# Mutating a Minibinder Against a DUF2200 Domain Protein, Round by Round

The target is a DUF2200 domain-containing protein from Candidatus Cryptobacteroides sp.; the sequence shown may be one domain of it.

Target sequence: MAVNIFEMAFAKVYPCLIAKAERKGRTRDEVLLVTSWMTGYSPEQLEEMLLSDATYGQFLSGAPAMNPARLDVRGKVCGVQVETIEDPMMRDLRTLDKLVDELAKGWTIEKITGKRI

Starting binder, the first parent: NRARERVIRRAERLARRYGSEEVNNTYLYKLSFVQSPEAENLSEEEFEGIFEEFVDDLGIEDQ

Co-folded model of the target and the binder:
Amino acid sequence: MAVNIFEMAFAKVYPCLIAKAERKGRTRDEVLLVTSWMTGYSPEQLEEMLLSDATYGQFLSGAPAMNPARLDVRGKVCGVQVETIEDPMMRDLRTLDKLVDELAKGWTIEKITGKRI
Amino acid sequence: NRARERVIRRAERLARRYGSEEVNNTYLYKLSFVQSPEAENLSEEEFEGIFEEFVDDLGIEDQ
């Protein structure tokens, strides 16, 4: 049975990302911060969305101001090079995965959100 | 391709064993990645790595 991540509830998926970071000593606020950097949602908007019925697809497609600098995020998450993904929505999904992975690996917020060459 | 199916079955068995909502949501999230087009050409080693990440992400033991 195939799973469509974009149809899963944001309120069910996003806490998994928060928990991943928290298990490695990072904070919920840090996860919200990198998400805000990527999408233009404020932390308050993200918290409101966690209380809603929004799908993960609606979360991504509804971002008020996707940061162009997010396209400089590179590297592997789960064996796949993020910058090679052709589908824009899947690339954004995996870009957020990569940011959370970087938090979990101990990167500073400045390094995560800084310019990448 | 066969490595993909093995990883899916192992992850499914763990998800059933623990049965919590958090474990099931993490399983479904990872399954969506394993079944995606970008995962079609991953090696057996890469699929094994995804399973290890699943276990590590949950803080559970594969026993």
């Amino acid at each position: 049975m195939a799973v469509n991540i974009f149809e899963m509830a944001f309120a069910k998926v996003y806490p998994c990302l928060i928990a991943k970071a928290e298990r490695k000593g990072r904070t919920r606020d840090e996860v919200l911060l990198v998400t805000s950097w990527m999408t233009g949602y404020s932390p308050e908007q993200l918290e409101e969305m966690l209380l809603s019925d929004a799908t993960y697809g609606q979360f991504l497609s509804g971002a008020p101001a996707m940061n162009p600098a997010r396209l400089d995020v590179r590297g592997k998450v789960c064996g796949v090079q993020v910058e090679t993904i052709e589908d824009p929505m899947m690339r954004d999904l995996r870009t957020l995965d990569k940011l959370v992975d970087e938090l979990a690996k101990g990167w500073t917020i400045e390094k995560i959100t800084g310019k990448r060459i | 391709n066969r490595a993909r199916e093995r990883v899916i079955r192992r992850a499914e068995r763990l998800a059933r064993r623990y049965g919590s909502e958090e474990v099931n949501n993490t399983y479904l999230y990872k399954l969506s990645f394993v079944q995606s087009p970008e995962a079609e050409n991953l090696s057996e080693e890469e699929f094994e790595g995804i399973f290890e990440e699943f276990v590590d992400d949950l803080g559970i033991e594969d026993q």

Everything below, structures and binding effects alike, comes from computation, and no laboratory measurement was used.

1. F33 sits on the binder's helix 2 and E53 on its helix 3. What happens when F33R and E53W are made together?

Prediction: the pair is deleterious, so the parent stays as it is. In the parent, F33 lies against the target's C78, V80 and R94, while E53 touches C78. The variant has no reliably modelled pose, so its new contacts can't be read. One likely problem is charge: F33R swaps a nonpolar aromatic ring for a positive side chain close to the target's own positive R94. E53W changes at the same time, so the loss can't be pinned on either mutation.

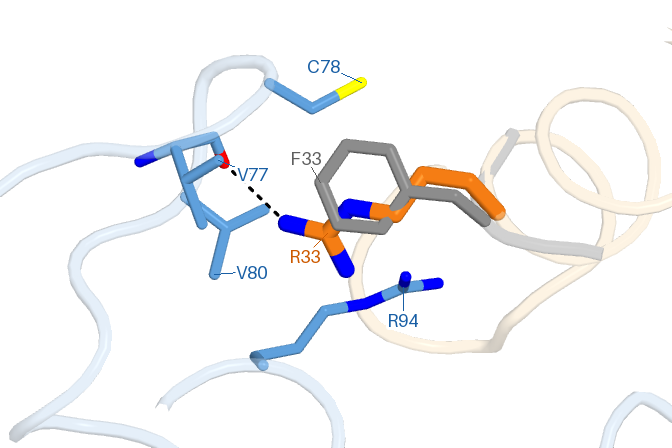
Close-up of F33R with the target's V77, C78, V80 and R94; the old side chain is gray, the new one orange and the target's residues blue. These views use one predicted model apiece and draw its polar contacts as dashes; the text follows the consensus of the predictions, so the two can differ.

2. S32 is on helix 2 and I50 on helix 3. Does the binder gain from more nonpolar bulk at both, through S32V/I50F?

Prediction: the effect is negative, and the parent is kept. S32 is a small polar residue resting on the target's V3 and I5, and I50 rests on C78. Valine removes the serine's hydroxyl, and phenylalanine is larger than isoleucine, so either change could disturb a close fit. That is only an inference, because the variant's placement is too uncertain to show which contacts survive, and the two mutations are not separated.

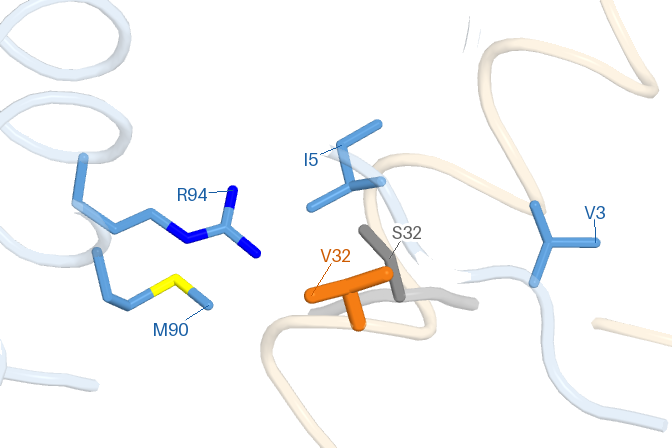
Close-up of S32V with the target's V3, I5, M90 and R94.

3. L31 lies on helix 2 and D57 near the end of the chain, on helix 3. How does the binder respond to L31Y/D57A?

Prediction: affinity is lower than the parent's, which remains in place. L31 gives the target's V3 a nonpolar partner. D57 packs against K20, and its backbone hydrogen-bonds to R23. Alanine takes away a negative charge next to two positive target residues, which may cost something, while tyrosine brings a larger, partly polar side chain to V3. The variant's pose is not dependable, and the round can't say which change matters more.

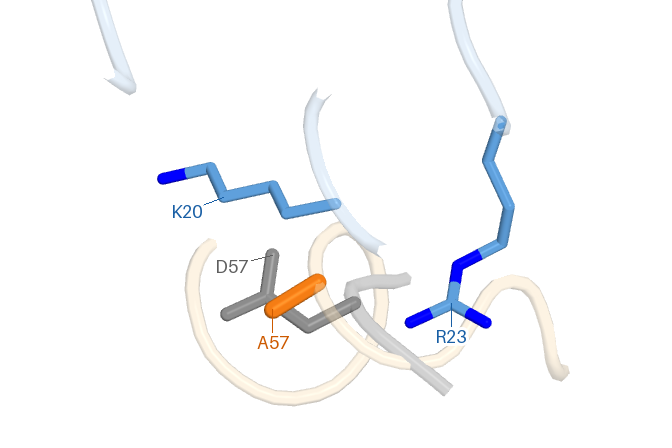
Close-up of D57A with the target's K20 and R23.

4. S36 is in the loop that follows helix 2. Can a longer polar side chain there, S36Q, find something to hold?

Prediction: the mutation is beneficial, and S36Q is carried forward into a new parent. S36 makes no steady contact with the target. Q36 packs on the target's M90 and R94 and hydrogen-bonds to R94. Nearby, S32 also gains hydrogen bonds to R94, one through its backbone, and F33 picks up contact with V77. The salt bridge between the binder's E22 and the target's R23 disappears, but the balance is still favorable. The likely reason is reach: glutamine is longer than serine and stays polar, which suits a spot beside a charged arginine.

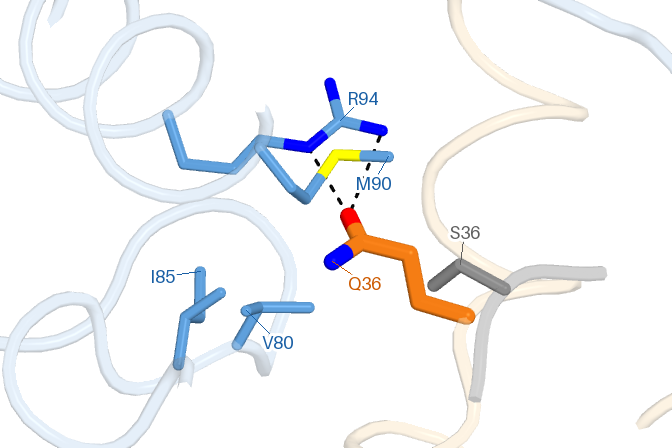
Close-up of S36Q with the target's V80, I85, M90 and R94.

5. D56 and D57 are neighboring acids on helix 3. How much does the binder depend on them, if D56A/D57S removes both charges?

Prediction: the double mutation is neutral, and the parent does not change. D56 forms a salt bridge with the target's K24 and a backbone hydrogen bond to R23; D57 packs on K20 and makes its own backbone hydrogen bond to R23. In the variant, A56 and S57 are left with only marginal contact with R23. Y29 gains contact with C16, which might offset part of the loss, though the contacts don't settle it. For this parent, at least, the two charges look dispensable.

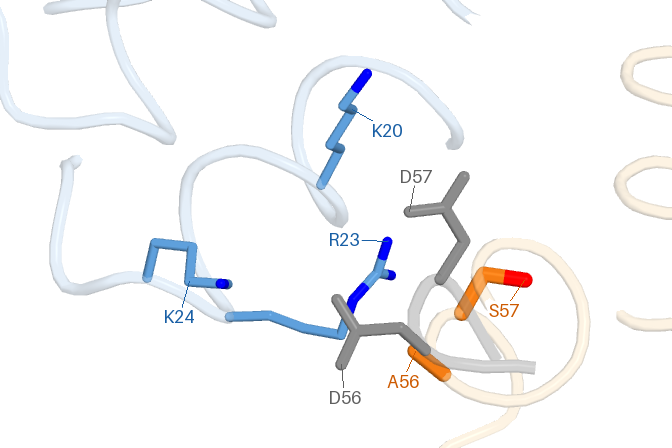
Close-up of D56A/D57S with the target's K20, R23 and K24.

6. E53 faces the target from helix 3. Does it matter if the acid is made one carbon shorter, as in E53D?

Prediction: this one is neutral too, and the parent carries on with E53. The glutamate packs on the target's C78, whereas the aspartate hardly reaches it. Elsewhere, Q36 gains a contact with V80. The charge is the same in both versions and only the length differs, which may be why so little changes.

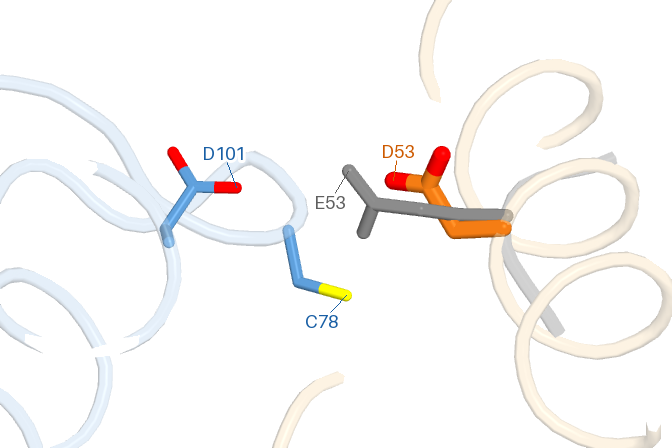
Close-up of E53D with the target's C78 and D101.

7. E22 and Y29 are both on helix 2. What if the two are made purely nonpolar, with E22L/Y29I?

Prediction: a large gain, and both mutations join S36Q in the new parent. E22 has no steady contact in the old parent, while L22 packs on the target's C16 and A19. Y29 touches V13, L17 and D97 and hydrogen-bonds to D97; I29 gives up that hydrogen bond and settles on I5, V13 and C16. The likely logic is matched polarity, with nonpolar side chains meeting a mostly nonpolar patch of the target. Other contacts shift as well: E53's side chain now hydrogen-bonds to the backbone of C78, and D57 forms a salt bridge with K20, while N25 loses K12 and D56 loses its backbone hydrogen bond to R23. How the gain divides between L22 and I29 is unknown.

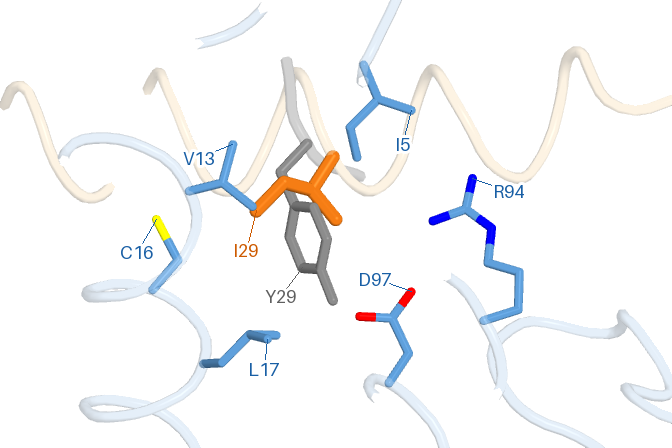
Close-up of Y29I with the target's I5, V13, C16, L17, R94 and D97.

8. E40 is in the loop between helices 2 and 3, and I50 is on helix 3. Does E40M/I50A improve on the parent?

Prediction: the pair scores far below the parent, which is kept. The contacts offer little explanation. Position 40 has no steady contact with the target either before or after, and position 50 touches C78 both as isoleucine and as alanine. Alanine is much smaller, so it covers less nonpolar surface, but with two changes at once this remains a guess.

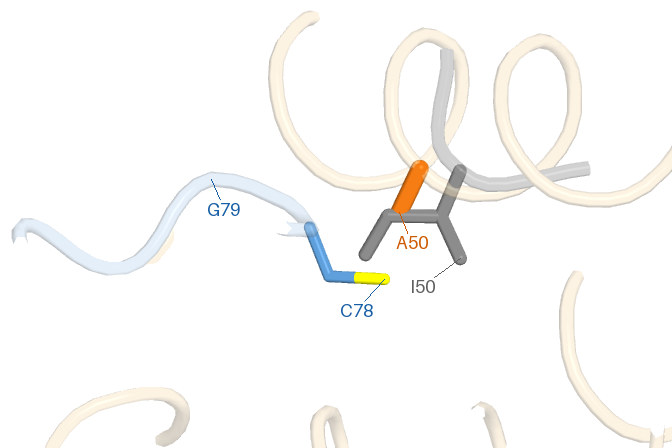
Close-up of I50A, made here alongside E40M, with the target's C78 and G79.

9. What does I50A do when it is the only mutation?

Prediction: strongly deleterious, so I50 stays in the parent. This isolates the helix 3 change and shows that I50A is enough for a large predicted loss in this parent. A50 still touches the target's C78, so no contact is seen to vanish. Lost side-chain size is a reasonable suspicion, but the contacts don't prove it.

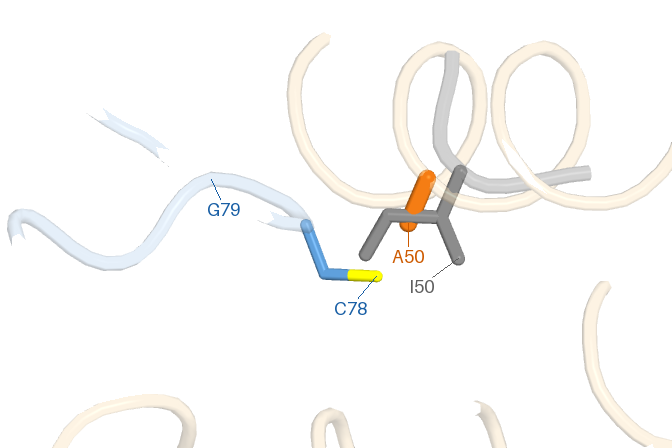
Close-up of I50A as a single mutation, with the target's C78 and G79.

10. P37 follows Q36 in the loop after helix 2. Would a nonpolar side chain that can reach the target, P37I, help?

Prediction: affinity is much lower, and the parent keeps its proline. The result is instructive because the mutation does make new contacts. P37 has none that are steady, while I37 packs on the target's G79 and V80, and Q36 also gains V80. In exchange, S32 loses V3 and E38 loses I85. The new contacts evidently don't make up for the change, though the contact list alone doesn't show why the drop is so large.

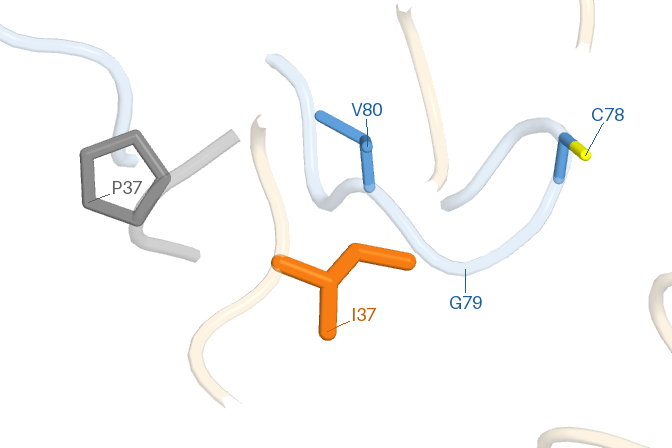
Close-up of P37I with the target's C78, G79 and V80, the old binder laid onto the new pose.

11. F33 and I50 approach the target from helices 2 and 3. What if both are cut back to alanine, F33A/I50A?

Prediction: the pair is deleterious, and the parent is unchanged. F33 touches C78 and R94 in this parent; A33 keeps C78 but loses R94. A50 still meets C78. Two contacts appear elsewhere, N25 with M8 and a hydrogen bond from E38's side chain to the backbone of E86, without rescuing the design. Losing the large aromatic ring probably contributes, but this round doesn't separate it from I50A.

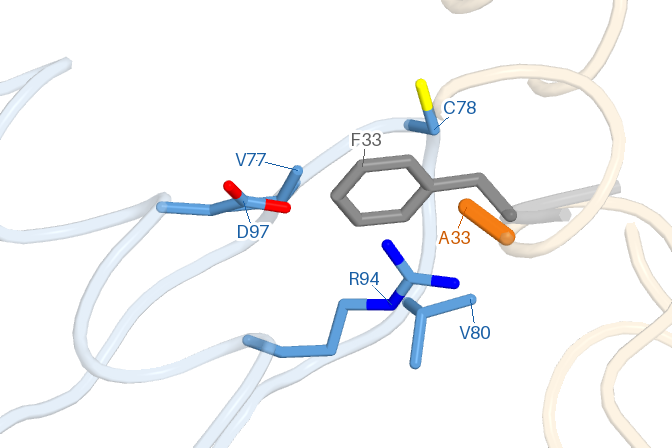
Close-up of F33A, made here alongside I50A, with the target's V77, C78, V80, R94 and D97.

12. Q36 is in the loop and L58 on helix 3. Can the binder accept a nonpolar residue at the first and an acid at the second, Q36L/L58D?

Prediction: a large loss, so neither mutation is kept. Q36 packs on the target's M90 in the parent, and L58 contributes a backbone hydrogen bond to R23. Leucine is about as long as glutamine but can't form side-chain hydrogen bonds, which may count against it here. The variant lacks a trustworthy pose, and the share owed to L58D is unknown.

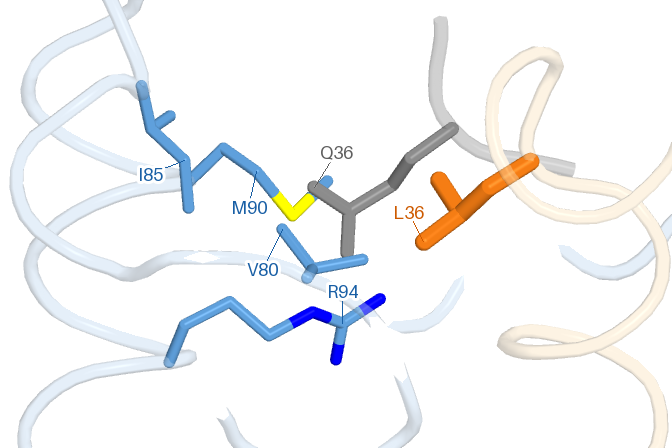
Close-up of Q36L with the target's V80, I85, M90 and R94.

13. L28 is on helix 2, and Q36 is again the loop position. What do two positive charges do, in L28R/Q36K?

Prediction: strongly negative, and the parent holds. L28 packs on the target's V3 and M8, both nonpolar, and Q36 packs on M90. Arginine puts a charge where leucine offered a nonpolar surface, a poor match for V3 and M8. That is the likeliest reason, but no firm pose supports it, and Q36K may share the blame.

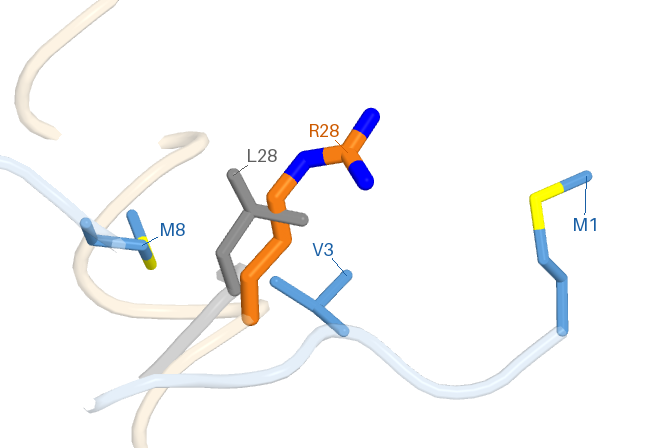
Close-up of L28R with the target's M1, V3 and M8.

14. How much does F33 on helix 2 matter by itself, if only F33A is made?

Prediction: the variant scores below the parent, so F33 remains. With nothing else altered, the loss belongs to this position. F33 reaches both C78 and R94 on the target, while A33 keeps only C78. The simplest inference is that alanine is too small to replace the broad nonpolar surface of the aromatic ring.

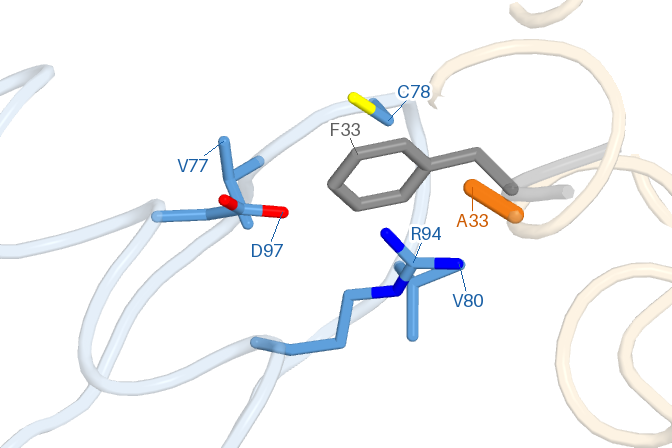
Close-up of F33A as a single mutation, with the target's V77, C78, V80, R94 and D97.

15. I29 is on helix 2 and D57 on helix 3. Is there room for a longer nonpolar side chain at one and a neutral one at the other, I29M/D57S?

Prediction: far worse than the parent, which stays. M29 keeps I29's contacts with the target's I5, V13 and C16 and even adds L17, so a contact count would not foresee this. S57 keeps the backbone hydrogen bond to R23 but loses both the packing and the salt bridge with K20. That lost charge pairing may be part of the cost, though the two mutations can't be told apart.

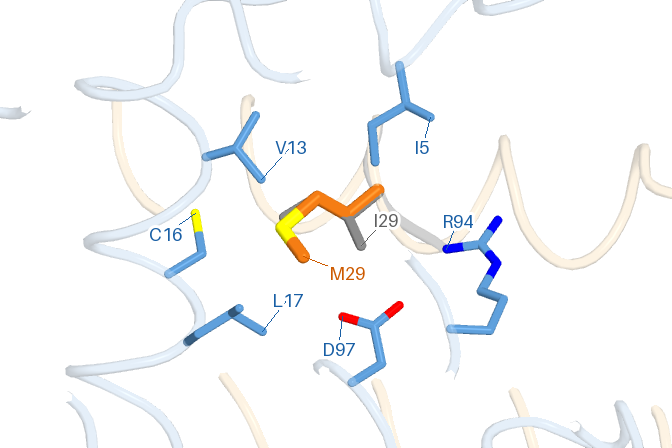
Close-up of I29M with the target's I5, V13, C16, L17, R94 and D97.

16. Q35 is at the end of helix 2 and L58 on helix 3. What does Q35Y/L58S do?

Prediction: highly deleterious, with no change to the parent. Q35's side chain hydrogen-bonds to the backbone of the target's M1 and V3, and it also packs on A2. L58 supplies a backbone hydrogen bond to R23. Tyrosine is bulkier than glutamine and has no amide group, so it may not replace those bonds. The new pose is unclear, and L58S could matter as well.

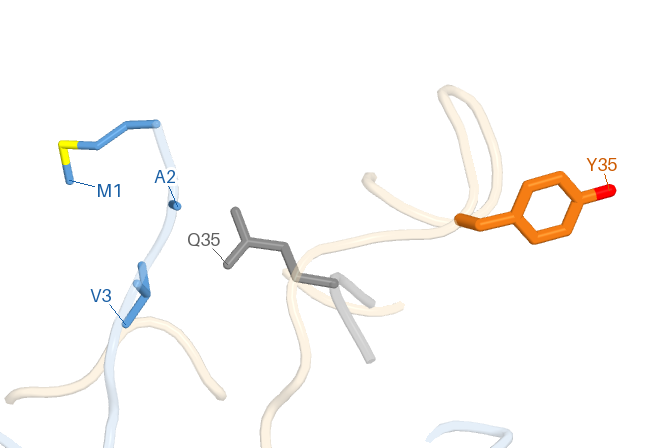
Close-up of Q35Y with the target's M1, A2 and V3, the variant laid onto the earlier design's pose.

17. A11 is on helix 1, away from the target. What happens when A11M accompanies I50A on helix 3?

Prediction: beneficial, and both mutations enter the new parent, alongside E22L, Y29I and S36Q. This is a surprise, since I50A alone is predicted to be strongly harmful in the same parent. Position 11 has no steady contact with the target as either alanine or methionine, A50 still touches C78, and Q35 even loses A2. The interface contacts therefore don't explain the gain. Methionine's extra bulk may act within the binder itself, but A11M is not tested alone, so that stays open.

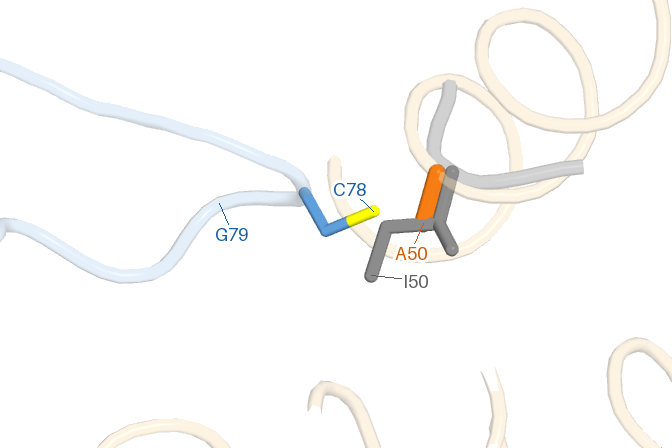
Close-up of I50A, made here alongside A11M, with the target's C78 and G79.

18. Does the new parent tolerate F33A on helix 2 together with P37I in the loop?

Prediction: no, affinity is far lower, and the parent stands. F33 here touches V77, C78, V80, R94 and D97 on the target, and A33 keeps only C78. I37 packs on G79 and V80, but S32 loses its backbone hydrogen bond to R94, E38 loses I85 and L42 loses G79. The small alanine again gives up most of the ring's contacts, and I37's new ones don't compensate. The round doesn't divide the loss between the two.

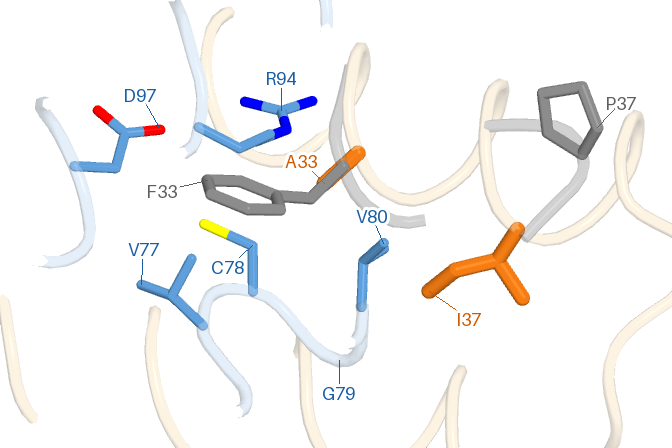
Close-up of F33A/P37I with the target's V77, C78, G79, V80, R94 and D97.

The best design overall is the parent from round 17, carrying A11M, E22L, Y29I, S36Q and I50A. It is predicted to bind far better than the starting binder.

Final binder: NRARERVIRRMERLARRYGSELVNNTYLIKLSFVQQPEAENLSEEEFEGAFEEFVDDLGIEDQ

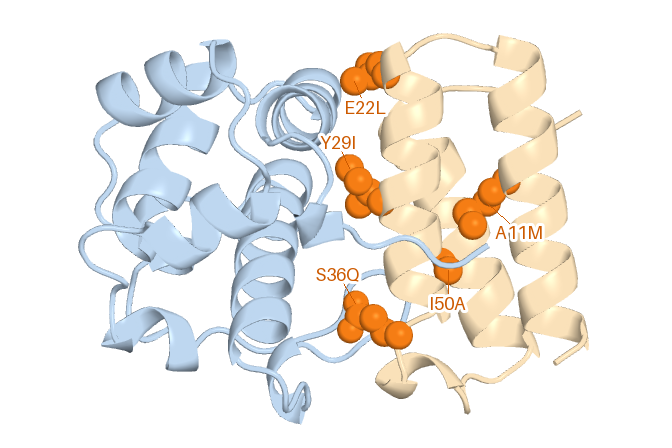
The whole final complex, with the target in pale blue, the binder in pale orange and the side chains that differ from the start as orange spheres.

What does this target want from a binder? The predictions favor a nonpolar stripe along helix 2. L22 meets C16 and A19, I29 meets I5, V13 and C16, and L28 and L31 cover V3 and M8. The evidence for L22 and I29 is a large gain made jointly; for L28 and L31 it is only that paired replacements score worse.

F33 has firmer support. It wants a large aromatic side chain against C78, V80 and R94, and alanine loses even as a single mutation. Beside it, the predictions favor small, polar S32 and the amide of Q35, although both were tested only in pairs.

At position 36, glutamine suits M90 and R94 and beats serine on its own. Leucine and lysine appear only in losing pairs. P37 is best left alone, since isoleucine is costly despite its new contacts.

On helix 3, acids at 53, 56 and 57 face C78 and the positive K20, R23 and K24. They look helpful but not strictly required: E53D is neutral, as is D56A/D57S in an earlier parent, while other pairs that alter D57 lose. Position 50 depends on context, with alanine harmful alone but acceptable alongside A11M.

The things to avoid are positive charge near V3, M8 and R94, a shrunken side chain at 33, and the assumption that more contacts mean tighter binding. P37I and I29M/D57S both gain contacts and are still predicted to bind far less well.